Mutating a minibinder against SirA

The target is the sporulation inhibitor of replication protein SirA, from Bacillaceae: MRHYEMYFIKQDVASEYAGKETLLYHLFSERKRALFVEEKSLLDKQVSFITEPVCEEDLNKYIVNELGGFRTYEFRNDGHRLSIKQSQSDASLFVRREKLNLYSSGSNDAETVFFEVIRKLTPSFFAIDFQSGRYGWLNPIKQQKLV

The starting design is a helical minibinder of 68 residues: MSPEKRREVIEEIYLLFRELMNNPDDFELVEESLDRIEEILKKYPLPTGEFLMFVVRFELRELRRRQQ

Predicted starting complex, target first:
């Protein structure tokens, strides 16, 4: 199972840090691994400084409108679910104020549908797969690991 | 840098940040604390040190604005 976290980056930060994605990755990675209160506090402030809160209601409605025509798509229990049997691909997307969580298994087809839907709304979502150390702006997460 | 040294660096920065935020009207203390944080980050670079300096300066500016 793959897990992506996607953060809505402030537009001016996204513009300034295009090409500096490793710095953004390090920030979120350091926060996730923070072991003590002082470190967590400083990192939380840094993340808050560079991100925008997600409007959950608006984004959920947008996704439902974009994907409502798929036979194997459903939105229930605050989760968007898509299955593509031909490629044995399953994905679930959860929208929260701080981040989007995308869980995926099998082929990449279902997760790619979600990435494309979200990308159409704004390109300034930054996606991270912490397990594999891959990250990037909302395109397929096969960016070269630079660290 | 060892994990122990990294923790000491972060704790020192945190304390300097707390001190300057608790004493925003002591301009000499604030400037000394900012200079010290920059010195620490120059000698012991953290991957996110650039963002940290932006946050510190922004938070101080916002605190001063609310006091006027």
């Amino acid at each position: 199972m793959r897990h992506y976290e996607m953060y809505f980056i402030k537009q001016d930060v996204a513009s300034e840090y295009a090409g500096k994605e490793t710095l953004l990755y390090h920030l979120f990675s350091e926060r996730k691994r923070a072991l003590f209160v002082e470190e967590k506090s400083l990192l939380d402030k840094q993340v808050s400084f560079i991100t925008e809160p997600v409007c959950e209601e608006d984004l959920n409605k947008y996704i439902v409108n974009e994907l409502g025509g798929f036979r194997t798509y459903e939105f229930r229990n605050d989760g968007h679910r898509l299955s593509i049997k031909q490629s044995q691909s399953d994905a679930s997307l959860f929208v929260r104020r701080e981040k989007l969580n995308l869980y995926s298994s099998g082929s990449n087809d279902a997760e790619t549908v979600f990435f494309e839907v979200i990308r159409k709304l704004t390109p300034s979502f930054f996606a991270i797969d912490f397990q594999s150390g891959r990250y990037g702006w909302l395109n397929p997460i096969k960016q070269q690991k630079l660290v | 840098m060892s994990p122990e040294k990294r923790r000491e660096v972060i704790e020192e920065i945190y304390l300097l940040f707390r001190e300057l935020m608790n004493n925003p009207d002591d301009f000499e203390l604030v400037e000394e604390s900012l200079d010290r944080i920059e010195e620490i980050l120059k000698k012991y670079p953290l991957p996110t040190g650039e963002f940290l300096m932006f946050v510190v300066r922004f938070e101080l500016r916002e605190l001063r604005r609310r006091q006027q």

The site on SirA is mostly helical, with hydrophobic side chains lying among charged and polar ones. The binder's first helix faces target F36, which is in a loop, along with E38, E39, L42 and K45. Its third helix and the loop before it cover target Y17, L23, L27, Q46 and F49. Every structure and outcome here comes from a model's prediction of the complex, and none has been confirmed by experiment. All mutations are in the binder, and each trial is compared with the working design, meaning the best one so far.

The first trial logs R to L at position 7, and predicted affinity for the target worsens. The arginine, in the first helix, rests against target F36. Leucine might seem a natural partner for that ring, but the model cannot place this variant reliably, so there are no new contacts to explain the loss. The starting design stays.

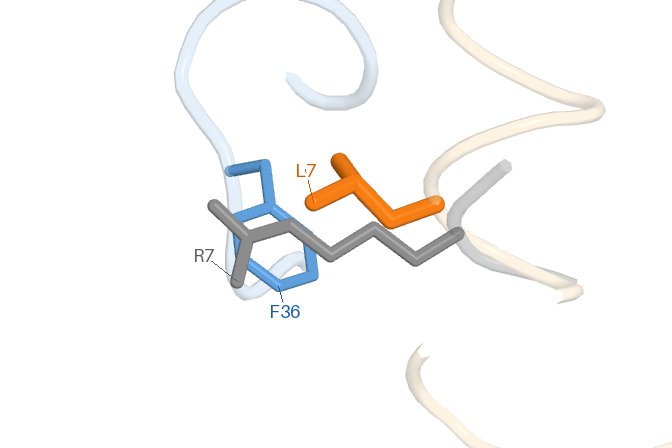
R to L at position 7 beside target F36, with the old side chain gray, the new one orange and target residues blue. Only one of the repeated predictions is pictured each time, with dashes for its possible hydrogen bonds; the discussion ignores those that don't recur across predictions.

The way I see it, F to K at position 54 is a large gain for predicted binding. The phenylalanine, in the third helix, lies against target F49. Lysine keeps that contact and adds a salt bridge to target E16 and a hydrogen bond to target Y17. It probably suits the spot because its hydrocarbon stem can cover a ring while its charged tip reaches polar partners. K54 goes into the working design.

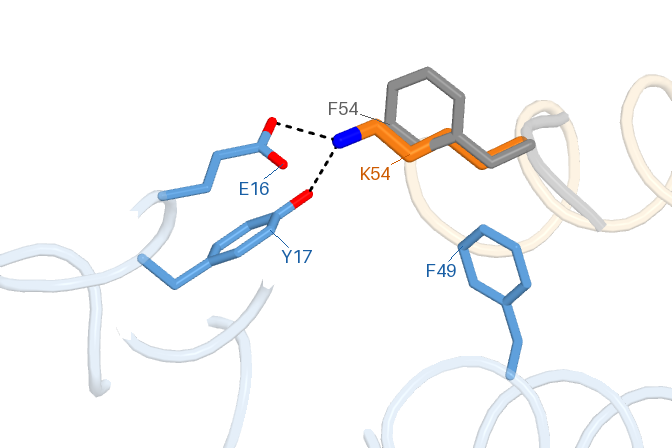
F to K at position 54, with target E16, Y17 and F49.

For the binder carrying R to M at position 7, predicted association is strongly disfavored relative to the working design. Methionine meets target F36 just as arginine does, but binder I10 loses F36, binder Y14 loses target S41, and binder T48 loses target L43. That suggests a shift in how the binder sits, though the cause is unclear. R7 stays.

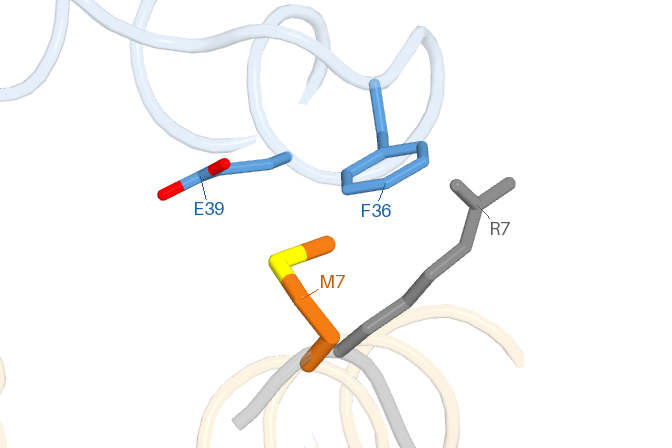
R to M at position 7, with target F36 and E39.

Against the target, E to V at position 50 is expected to make for a worse binder. This third-helix glutamate sits near the like charge of target E16, but it also leans on target Y17 and hydrogen bonds to it. Valine only grazes target Y17 and L23, and binder T48 loses its hydrogen bond to target Q46. The lost polar contacts seem to outweigh any relief from repulsion, and E50 is kept.

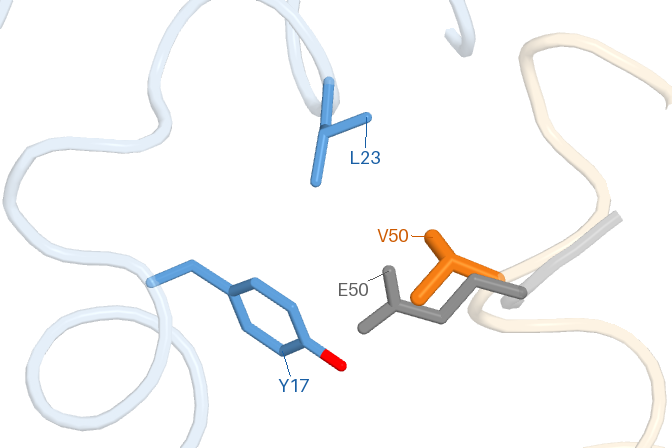
E to V at position 50, with target Y17 and L23.

With P to Y at position 47 and K to I at position 54 together, computed binding suffers badly. The loop proline only brushes target H26 and E30, whereas the lysine engages target E16, Y17 and F49. The variant has no dependable placement. Isoleucine cannot supply the lysine's polar contacts, but replacing proline could also alter the loop, so I can't divide the blame. Neither mutation is kept.

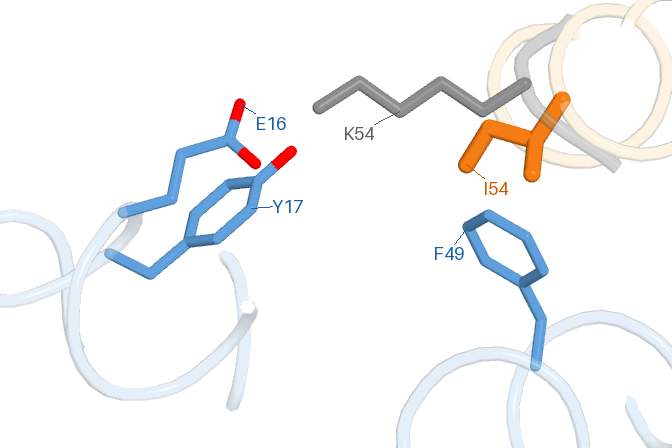
K to I at position 54, with the variant laid onto the earlier design's pose beside target E16, Y17 and F49.

Next come R to Y at position 7 and L to T at position 52, and predicted affinity worsens sharply. Tyrosine retains the contact with target F36. In the third helix, L52 nestles against target L42 and Q46 and makes a backbone hydrogen bond to Q46. Threonine hydrogen bonds to Q46 too but gives up the packing, while binder T48 loses its own bond to Q46. Reduced hydrophobic contact is a plausible cost, although this trial does not isolate it. Both are dropped.

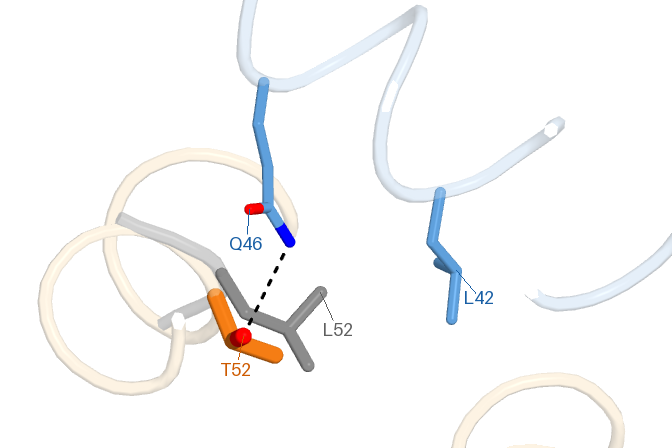
L to T at position 52, with target L42 and Q46.

As I read it, E to D at position 59 is a loss for modelled binding. The glutamate, in the third helix, hardly reaches target K45, while the shorter aspartate forms a salt bridge with it, so the contacts don't explain the result. Aspartate's lower tendency to form helices is one possibility. E59 remains.

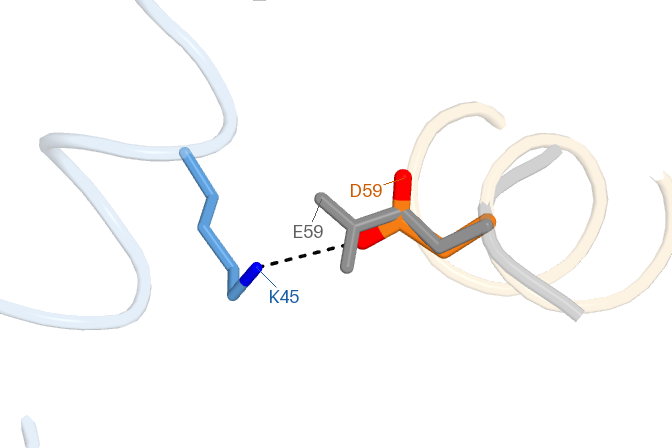
E to D at position 59, with target K45.

For the binder carrying Y to I at position 14, computed association is disfavored relative to the working design. From the first helix, tyrosine spans target E38, S41 and L42, while isoleucine reaches only E38. Binder F17 picks up L42, but binder L52 loses its packing against target Q46. A short, branched side chain seems to fit this surface less well than the broad ring, and Y14 stays.

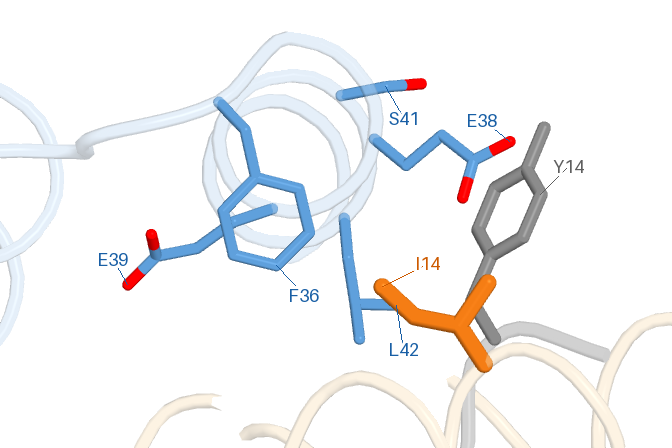
Y to I at position 14, with target F36, E38, E39, S41 and L42.

Against the target, I to S at position 13 plus F to I at position 58 makes for a much worse binder in the prediction. I13, in the first helix, lightly touches target L42, and F58, in the third, lies against target F49. The model finds no convincing arrangement for the variant. Serine could weaken the first helix or its packing, but the two mutations can't be separated here, and both are discarded.

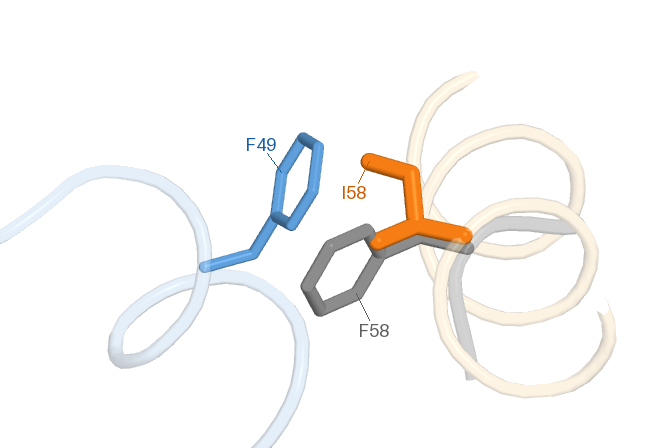
F to I at position 58, with the variant laid onto the earlier design's pose beside target F49.

When it comes to I to A at position 13 with F to Y at position 58, predicted binding suffers. Alanine gives up the light contact with target L42, while tyrosine keeps a ring against target F49. Binder K54 also loses its hydrogen bond to target Y17. Either mutation could be responsible, and the working design is unchanged.

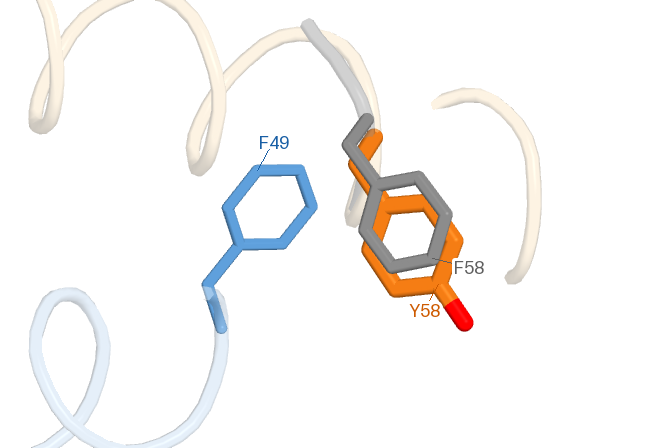
F to Y at position 58, with target F49.

The next trial logs F to A at position 58 and E to R at position 59, and computed affinity falls steeply. The old residues face target F49 and, loosely, K45. Alanine offers little surface to the ring, and arginine would bring a positive charge near the lysine. Both ideas are guesses, since the variant's position on the target is uncertain. Neither mutation carries forward.

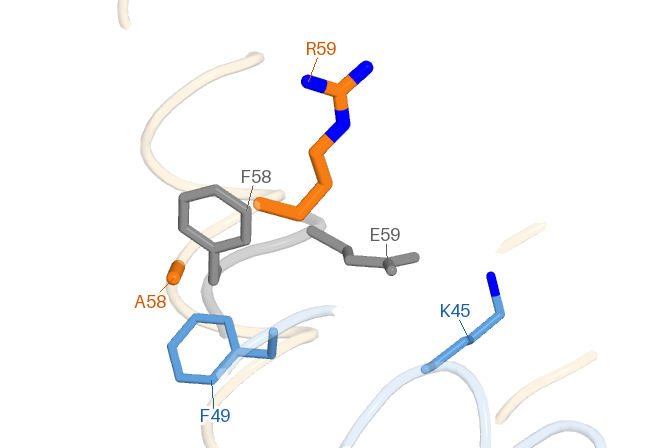
F to A at position 58 and E to R at position 59, laid onto the earlier design's pose beside target F49 and K45.

To my eye, R to K at position 6 with F to S at position 58 is a gain for predicted binding. Lysine, in the first helix, keeps the arginine's salt bridges to target E30 and E39, and serine still touches target F49. Elsewhere, binder Y14 loses target S41 and binder L52 loses its backbone hydrogen bond to target Q46. The contacts don't account for the gain, and neither mutation can take sole credit, but position 58 evidently can do without a ring in this combination. Both join the working design.

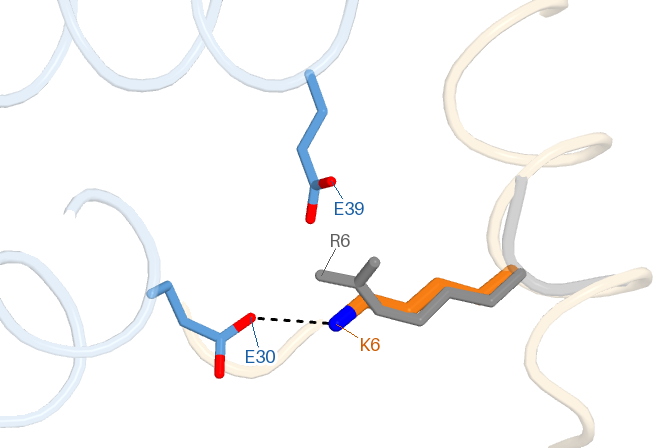
R to K at position 6, with target E30 and E39.

For the binder carrying Y to L at position 14 and E to K at position 59, modelled association is less favorable than for the working design. Leucine retains the tyrosine's contacts with target E38 and L42, although binder L52 loses L42. In the working design E59 now forms a salt bridge with target K45, and lysine replaces it with no lasting contact. Reversing that charge plausibly hurts, but the leucine may contribute too. Both are set aside.

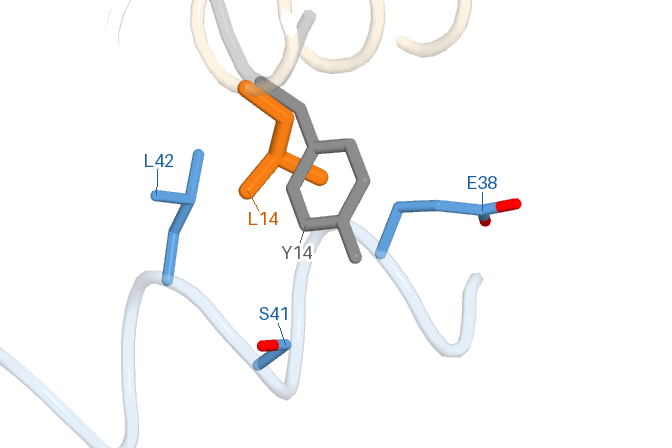
Y to L at position 14, with target E38, S41 and L42.

Against the target, M to E at position 21 is predicted to make for a better binder. The methionine, in the first helix, has no consistent partner on the target, whereas glutamate forms a salt bridge with target K45. Binder I10 gains target E38 and L42, and binder I13 also settles against L42. Some contacts go, including binder K6's bridge to target E30 and binder Y14's contact with L42. I infer that the new charge pair helps seat this helix. E21 is carried forward.

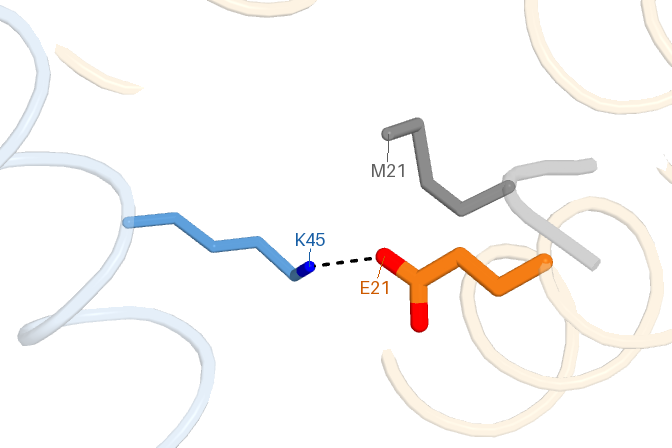
M to E at position 21, with the old binder laid onto the new pose beside target K45.

On the matter of R to K at position 7, predicted binding is essentially unaffected. Both side chains are long and positively charged, and both rest against target F36, which fits an even exchange. The working design keeps R7.

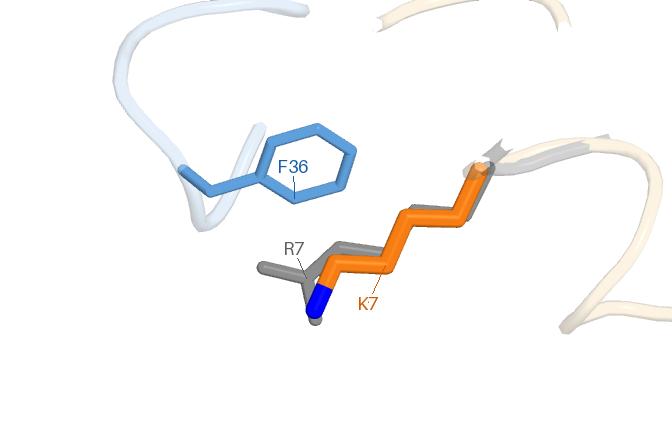
R to K at position 7, with target F36.

Now Y to L at position 14 is logged on its own, and expected affinity worsens. Tyrosine contacts target E38 and S41 here, while leucine contacts E38 and L42. Together with the isoleucine result, this suggests that hydrophobicity alone is not enough, and that a flat ring with a hydroxyl better matches this partly polar patch. Y14 is retained.

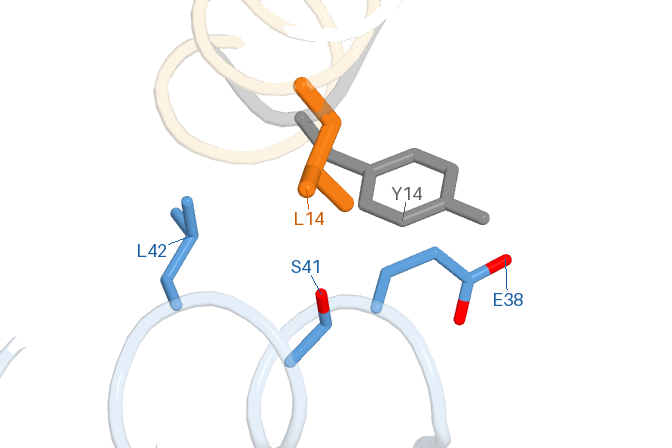
Y to L at position 14 as a single mutation, with target E38, S41 and L42.

The way I see it, R to V at position 7 is close to a non-event for computed binding. Valine touches target F36 as arginine does, so neither length nor positive charge appears necessary in this design. Leucine and methionine fare poorly in earlier backgrounds, and the contacts don't reveal whether side-chain shape or background makes the difference. R7 stays.

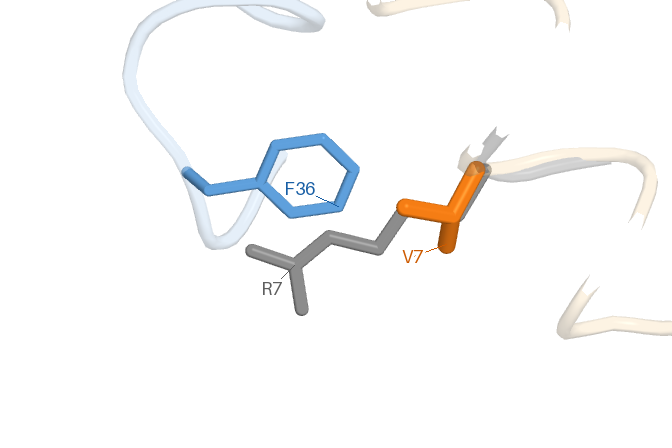
R to V at position 7, with target F36.

The best design overall carries R to K at position 6, M to E at position 21, F to K at position 54 and F to S at position 58. Its predicted binding is far better than that of the start, and its interface is modelled with confidence.

Its sequence is: MSPEKKREVIEEIYLLFRELENNPDDFELVEESLDRIEEILKKYPLPTGEFLMKVVRSELRELRRRQQ

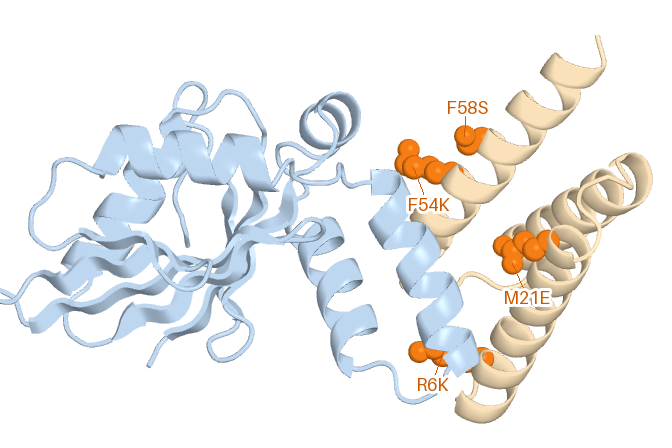
The whole final complex, with the target pale blue, the binder pale orange and the side chains that differ from the start as orange spheres.

For this target, the predictions favor a hydrophobic center flanked by complementary charges. In the center, binder F51 sits among target Y17, L23, L24, L27, Q46 and I50, and binder V55 meets target F49. Binder I10, I13, F17 and L52 gather around target L42, while binder T48 hydrogen bonds to target Q46. Those roles rest mainly on modelled contacts, since none of these positions is mutated alone. The clearest evidence is for lysine at 54, pairing with target E16 while covering Y17 and F49, and glutamate at 21, pairing with target K45. Single mutations also favor keeping tyrosine at 14 and glutamate at 50 and 59. Lysine at 6 and serine at 58 are supported only as a pair, and position 7 accepts arginine, lysine or valine in the final background.

The predictions argue against leucine or isoleucine at 14, valine at 50, aspartate at 59 and, in the backgrounds tried, leucine or methionine at 7. More tentatively, because the evidence comes from paired mutations, they disfavor small residues at 13, threonine at 52 and a positive charge at 59. Where the target offers a charged or hydrogen-bonding group beside a hydrophobic surface, they tend to favor a side chain that can serve both.